The target is a MerR family transcriptional regulator from Periweissella, possibly just one domain of it. The site is largely helical, with exposed methionines and aromatic rings and charged residues among them. A 94-residue minibinder meets it mainly through its first and fourth helices.

Target sequence: MEKEPVQYQLFRKIFSAERMVFRIGELSAMTGVSSRQLRYWEQKNYIQAMERGDEQAARSYRFREYARVMGIKYFQDQGYTLSASVKKINEYIDMANFVHVFVKEAIQTIEDYGDHIEIDLGWFDEATQQRLIAVQKDGKVTYKIIER

Starting binder: SKNSQLFEFLHSLLKKVYRELNPDGDNEEGEKILEELRKKYEESNGSMSKEELEKLIDDYFKKILKITGASSGAVSIVKIVIKFYFKIALSFLD

All structures and binding outcomes here come from computer prediction, and none has been measured. Each step changes the working design, the best binder so far.

## Step 1: Position 92

Is aspartate in place of Phe92 an improvement? No, it is a predicted step backward. The ring, on the binder's fourth helix, lies against target Tyr66, Ala67 and Met70. Aspartate makes no lasting contact, and neighbouring Leu93 loses Met70 too. A short, charged side chain presumably cannot cover this greasy patch.

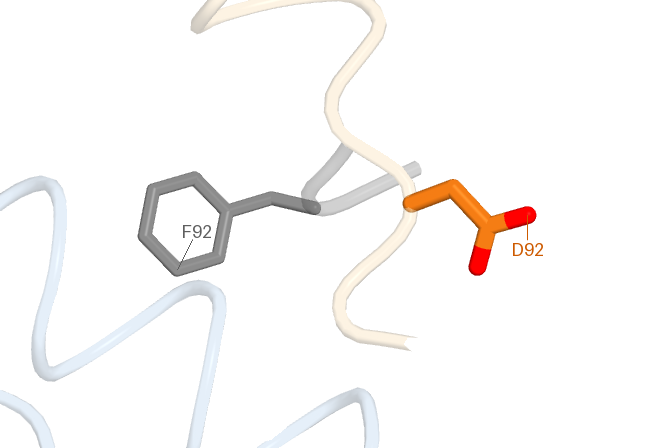
Aspartate in place of Phe92, with the old binder laid onto the new pose; close-ups show old side chains gray, new ones orange and target residues blue, though none is near enough here. Dashes in these pictures mark polar contacts in a single prediction; the text goes by what most predictions agree on, which may be fewer bonds.

## Step 2: Position 76

Would glycine in place of Ser76 make a stronger or a weaker candidate? Neither; it is predicted to be equivalent. This fourth-helix serine hydrogen-bonds to target Asp112, which glycine only grazes. The bond seems to add little, and we keep the serine.

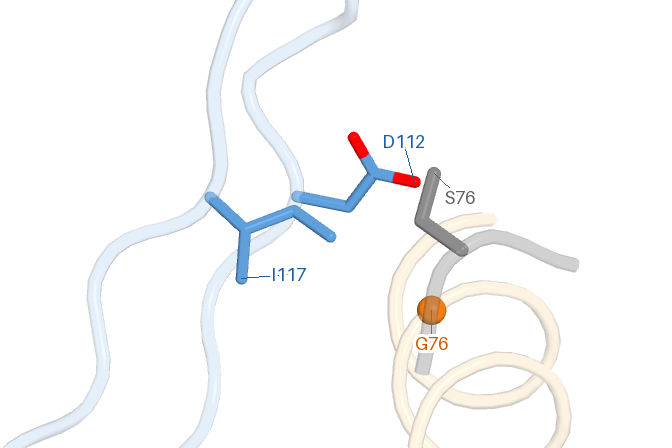
Glycine in place of Ser76, with target Asp112 and Ile117.

## Step 3: Positions 20 and 80

If we put arginine in place of Glu20 and threonine in place of Ile80, does binding go down? Yes, predicted binding drops sharply, and no reliable pose emerges. Glu20, on the first helix, forms salt bridges with target Lys13 and Arg19, which could repel an arginine. Threonine also makes the fourth helix more polar where Ile80 meets target Ile117. Either change could be responsible.

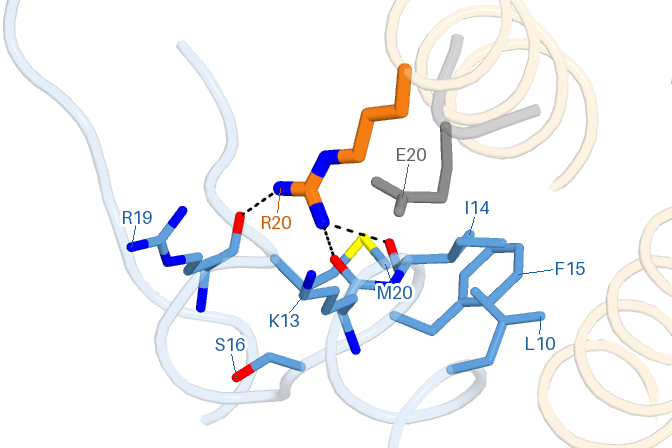
Arginine in place of Glu20, with target residues including Lys13 and Arg19.

## Step 4: Positions 9, 77 and 85

Would glutamate in place of Phe9, tyrosine in place of Ile77 and phenylalanine in place of Tyr85 bind less well? Yes, far less well by prediction, with the binder's placement uncertain. Phe9 rests on target Met30, Phe63 and Tyr66, an unlikely home for a charge. Ile77 fits against target Gln7, Phe11 and Ile110, where a ring may crowd. Phenylalanine lacks the hydroxyl that bonds Tyr85 to target His100. We cannot separate these effects.

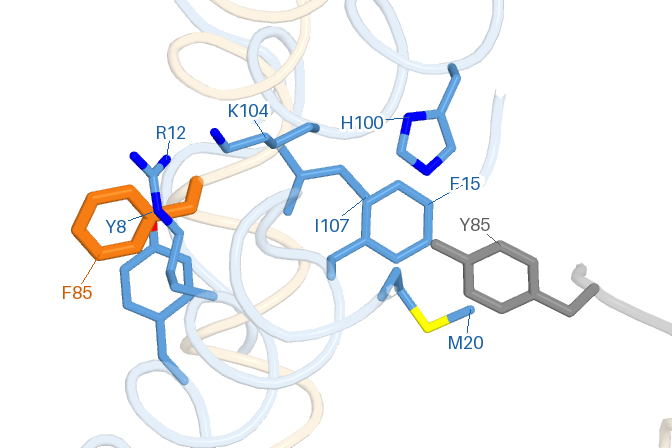
Phenylalanine in place of Tyr85, laid onto the earlier pose, with target residues including Phe15, Met20 and His100.

## Step 5: Position 8

Were the binder to carry threonine in place of Glu8, how would it fare? Likely worse than the working design. Both residues touch target Ala29 and Met30, but nearby hydrogen bonds vanish, from binder Gln5 to target Lys73 and from binder Ser12 to target Glu26. Threonine branches close to the backbone and suits helices less well, so it may unsettle this stretch.

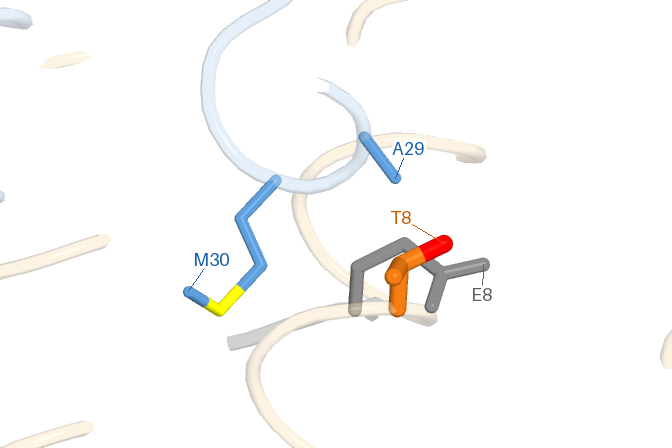
Threonine in place of Glu8, with target Ala29 and Met30.

## Step 6: Positions 5, 8 and 20

Do lysine in place of Gln5, arginine in place of Glu8 and tyrosine in place of Glu20 improve the design? No, the prediction is a large step backward, without a dependable pose. Gln5 hydrogen-bonds to target Lys73, so lysine would bring like charges together. The first helix also loses two acids, including the partner of target Lys13 and Arg19. Its more positive charge may hurt, but no change is tested alone.

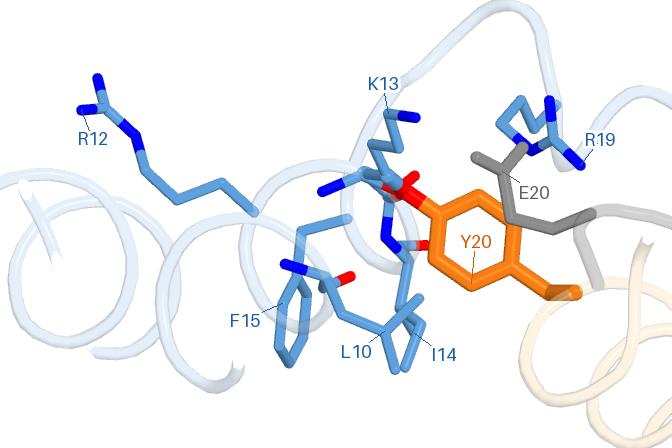
Tyrosine in place of Glu20, with target residues including Lys13, Ile14 and Arg19.

## Step 7: Position 20

Is the candidate stronger or weaker with threonine in place of Glu20? Neither; the two seem equivalent in the model. The salt bridges go, and threonine settles against target Lys13 and Ile14. Glu20 stays, but losing its charge is probably not enough to explain steps 3 and 6.

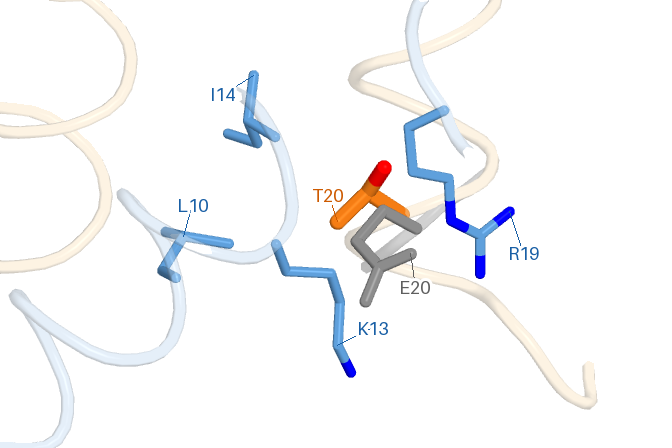
Threonine in place of Glu20, with target Leu10, Lys13, Ile14 and Arg19.

## Step 8: Position 12

If we introduce asparagine in place of Ser12, does binding fall? No, it is predicted to rise. Asparagine keeps this first-helix position's hydrogen bond to target Glu26 and also reaches Phe22, while binder Lys16 gains contact with target Arg19. The longer polar side chain seems to fill the space better. Asn12 joins the working design.

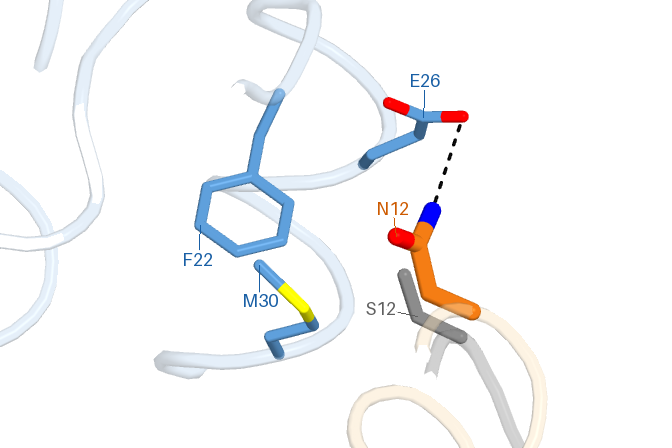
Asparagine in place of Ser12, with target Phe22, Glu26 and Met30.

## Step 9: Position 70

Would isoleucine in place of Ala70 bind less well? Yes, much less well in the prediction, which finds no convincing pose. Ala70 sits in a binder loop with no persistent target contact, so the contacts do not explain this. A bulky, branched residue might distort the loop.

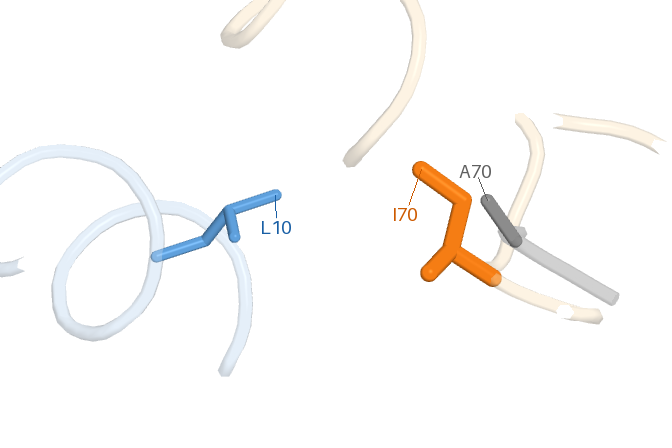
Isoleucine in place of Ala70, with target Leu10.

## Step 10: Positions 8, 77 and 83

How would the binder fare with proline in place of Glu8, phenylalanine in place of Ile77 and valine in place of Lys83? Likely far worse, and its pose is unresolved. Proline can break the first helix beside target Ala29 and Met30. A ring may overfill Ile77's niche among target Gln7, Leu10, Phe11 and Ile110. Lys83 only brushes target Gln136, so the other changes are likelier, though unproven, causes.

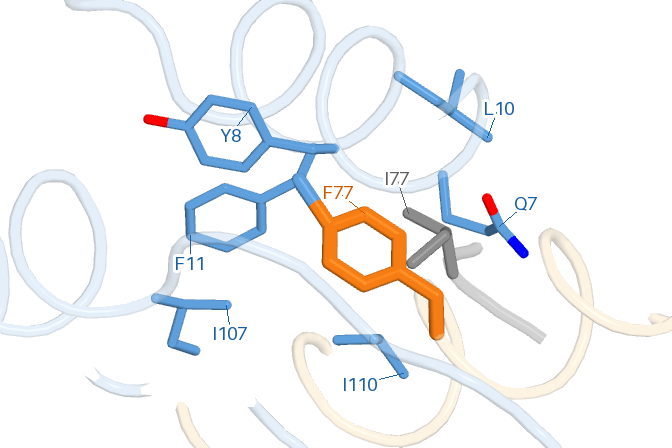
Phenylalanine in place of Ile77, with target residues including Gln7, Leu10, Phe11 and Ile110.

## Step 11: Position 84

Is tyrosine in place of Phe84 an improvement? No, it is predicted to be on par. Both rings reach from the fourth helix to target Phe15. Tyrosine gains a hydrogen bond to target His100 but loses Val103, and binder Asn12 loses its bond to target Glu26. Gains and losses appear to cancel, and Phe84 remains.

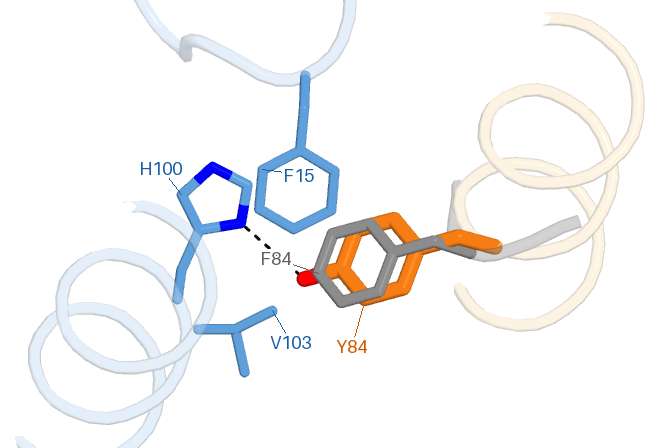
Tyrosine in place of Phe84, with target Phe15, His100 and Val103.

## Step 12: Positions 16 and 17

Would phenylalanine in place of Lys16 and isoleucine in place of Val17 make a stronger or a weaker candidate? Much stronger, the prediction suggests. Lysine lies along target Arg19, Met20 and Phe22 and hydrogen-bonds to the backbone of Val21. Phenylalanine gives up that bond and Phe22 but reaches target Ile14, which residue 17 touches before and after. Burying more nonpolar surface in the middle of the site plausibly explains the pair's gain. Both are carried forward.

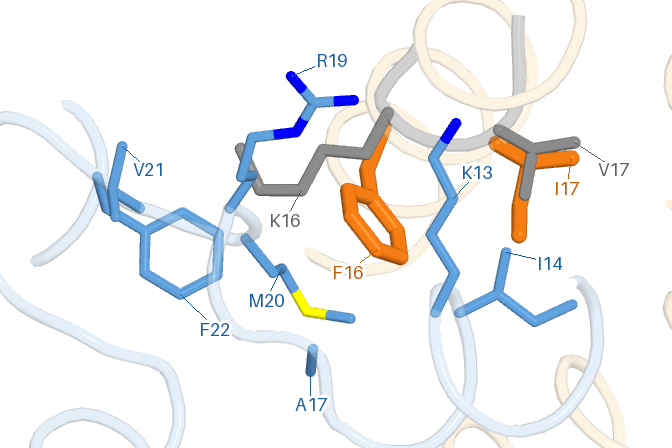
Phenylalanine in place of Lys16 and isoleucine in place of Val17, with target residues including Ile14, Arg19 and Met20.

## Step 13: Positions 9, 23 and 89

With leucine in place of Phe9, glutamate in place of Pro23 and glycine in place of Ala89, does binding go down? No, it is expected to go up. Leucine keeps target Met30 and Tyr66 while losing Phe63. In the loop after the first helix, Glu23 forms salt bridges with target Lys13 and Arg19, where proline had no lasting contact. Residue 89 only skims target Tyr66 either way. The new charge pairing may help, but the credit is shared, and we keep all three.

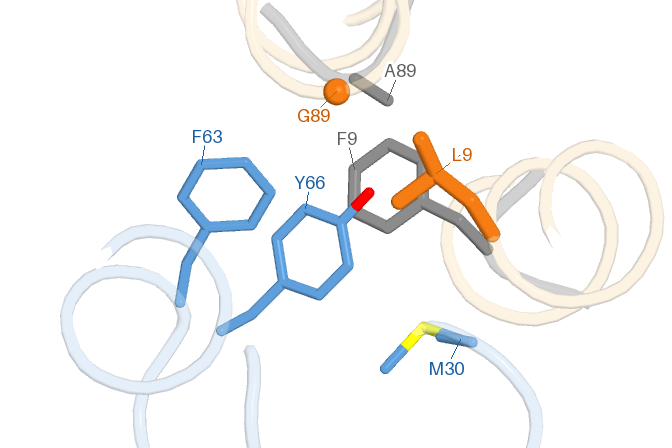
Leucine in place of Phe9 and glycine in place of Ala89, with target Met30, Phe63 and Tyr66.

## Step 14: Positions 5, 13 and 16

Would leucine in place of Gln5, valine in place of Leu13 and aspartate in place of Phe16 bind less well? Yes, predicted binding is far poorer, with no trustworthy pose. Leucine cannot make Gln5's hydrogen bond to target Lys73, and valine may fall short of target Met20. Aspartate puts a charge where the ring covers target Ile14, Ala17 and Met20. Each could contribute.

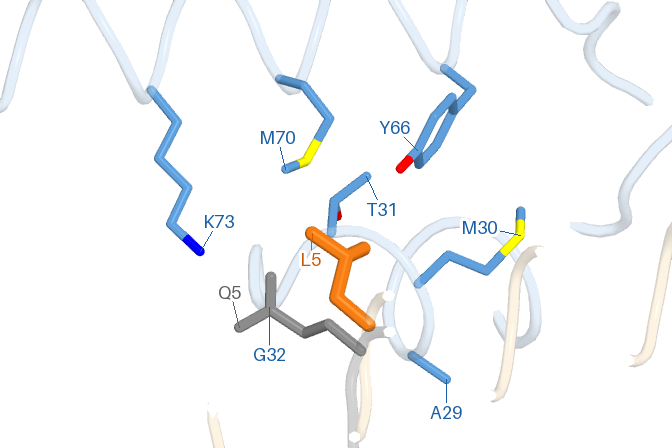
Leucine in place of Gln5, laid onto the earlier pose, with target residues including Met30, Thr31, Gly32 and Lys73.

## Step 15: Positions 12 and 81

Were the binder to carry tyrosine in place of Asn12 and methionine in place of Val81, how would it fare? Likely worse. Tyrosine adds target Met20, Glu26 and a backbone hydrogen bond at Val21 to asparagine's Phe22 and Met30. Methionine touches the same target Phe11, Ile14 and Phe15 as valine. Yet binder Leu9, Leu13 and Phe16 lose target Met30, Met20 and Ala17, respectively. The added bulk perhaps displaces the first helix.

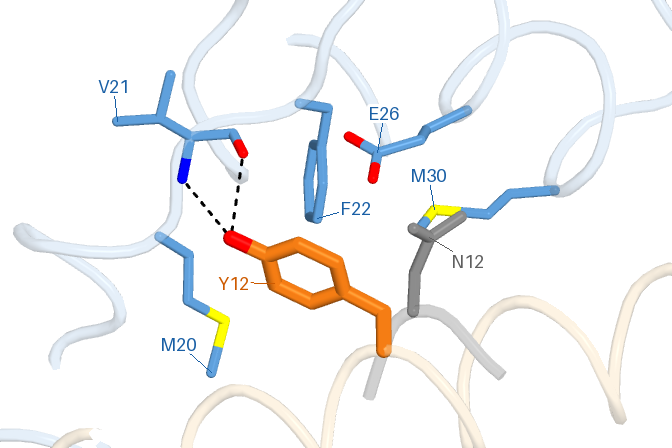
Tyrosine in place of Asn12, with target Met20, Val21, Phe22, Glu26 and Met30.

## What the target wants

The best design comes from step 13 and is predicted, with a confident interface, to bind far better than the start. It carries Leu9, Asn12, Phe16, Ile17, Glu23 and Gly89.

Final binder: SKNSQLFELLHNLLKFIYRELNEDGDNEEGEKILEELRKKYEESNGSMSKEELEKLIDDYFKKILKITGASSGAVSIVKIVIKFYFKIGLSFLD

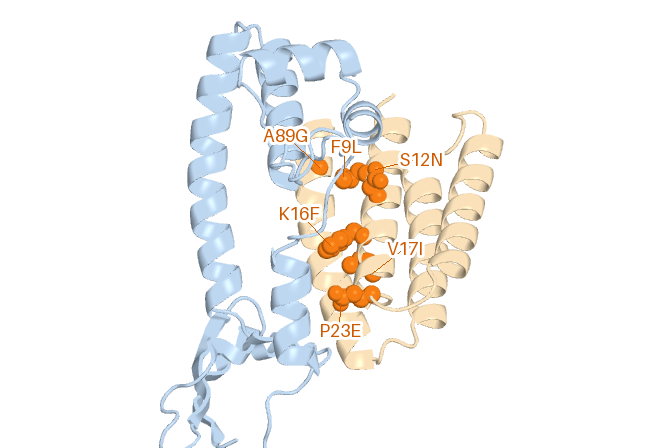
The final complex, with the target pale blue, the binder pale orange and side chains that differ from the start as orange spheres.

The predictions favor nonpolar cover from both helices. On the binder's first, Leu9, Leu13, Phe16 and Ile17 cover target Ile14, Met20, Met30 and Tyr66. On its fourth, Ile77 and Val81 meet target Phe11, aromatic residues at 84 and 85 sit by Phe15, and Phe92 covers Ala67 and Met70.

Around this core, the favored binder has Gln5 bonding to target Lys73, glutamate at 8, a modest amide at 12, and acids facing target Lys13 and Arg19. The polar contacts of Ser76 and Glu20 each appear dispensable.

The predictions argue against aspartate at 92, threonine at 8 and isoleucine at 70. More tentatively, since these changes come only in combinations, they discourage charges at 9 or 16, rings at 77, extra positive charge on the first helix, and added bulk at 12 and 81 together.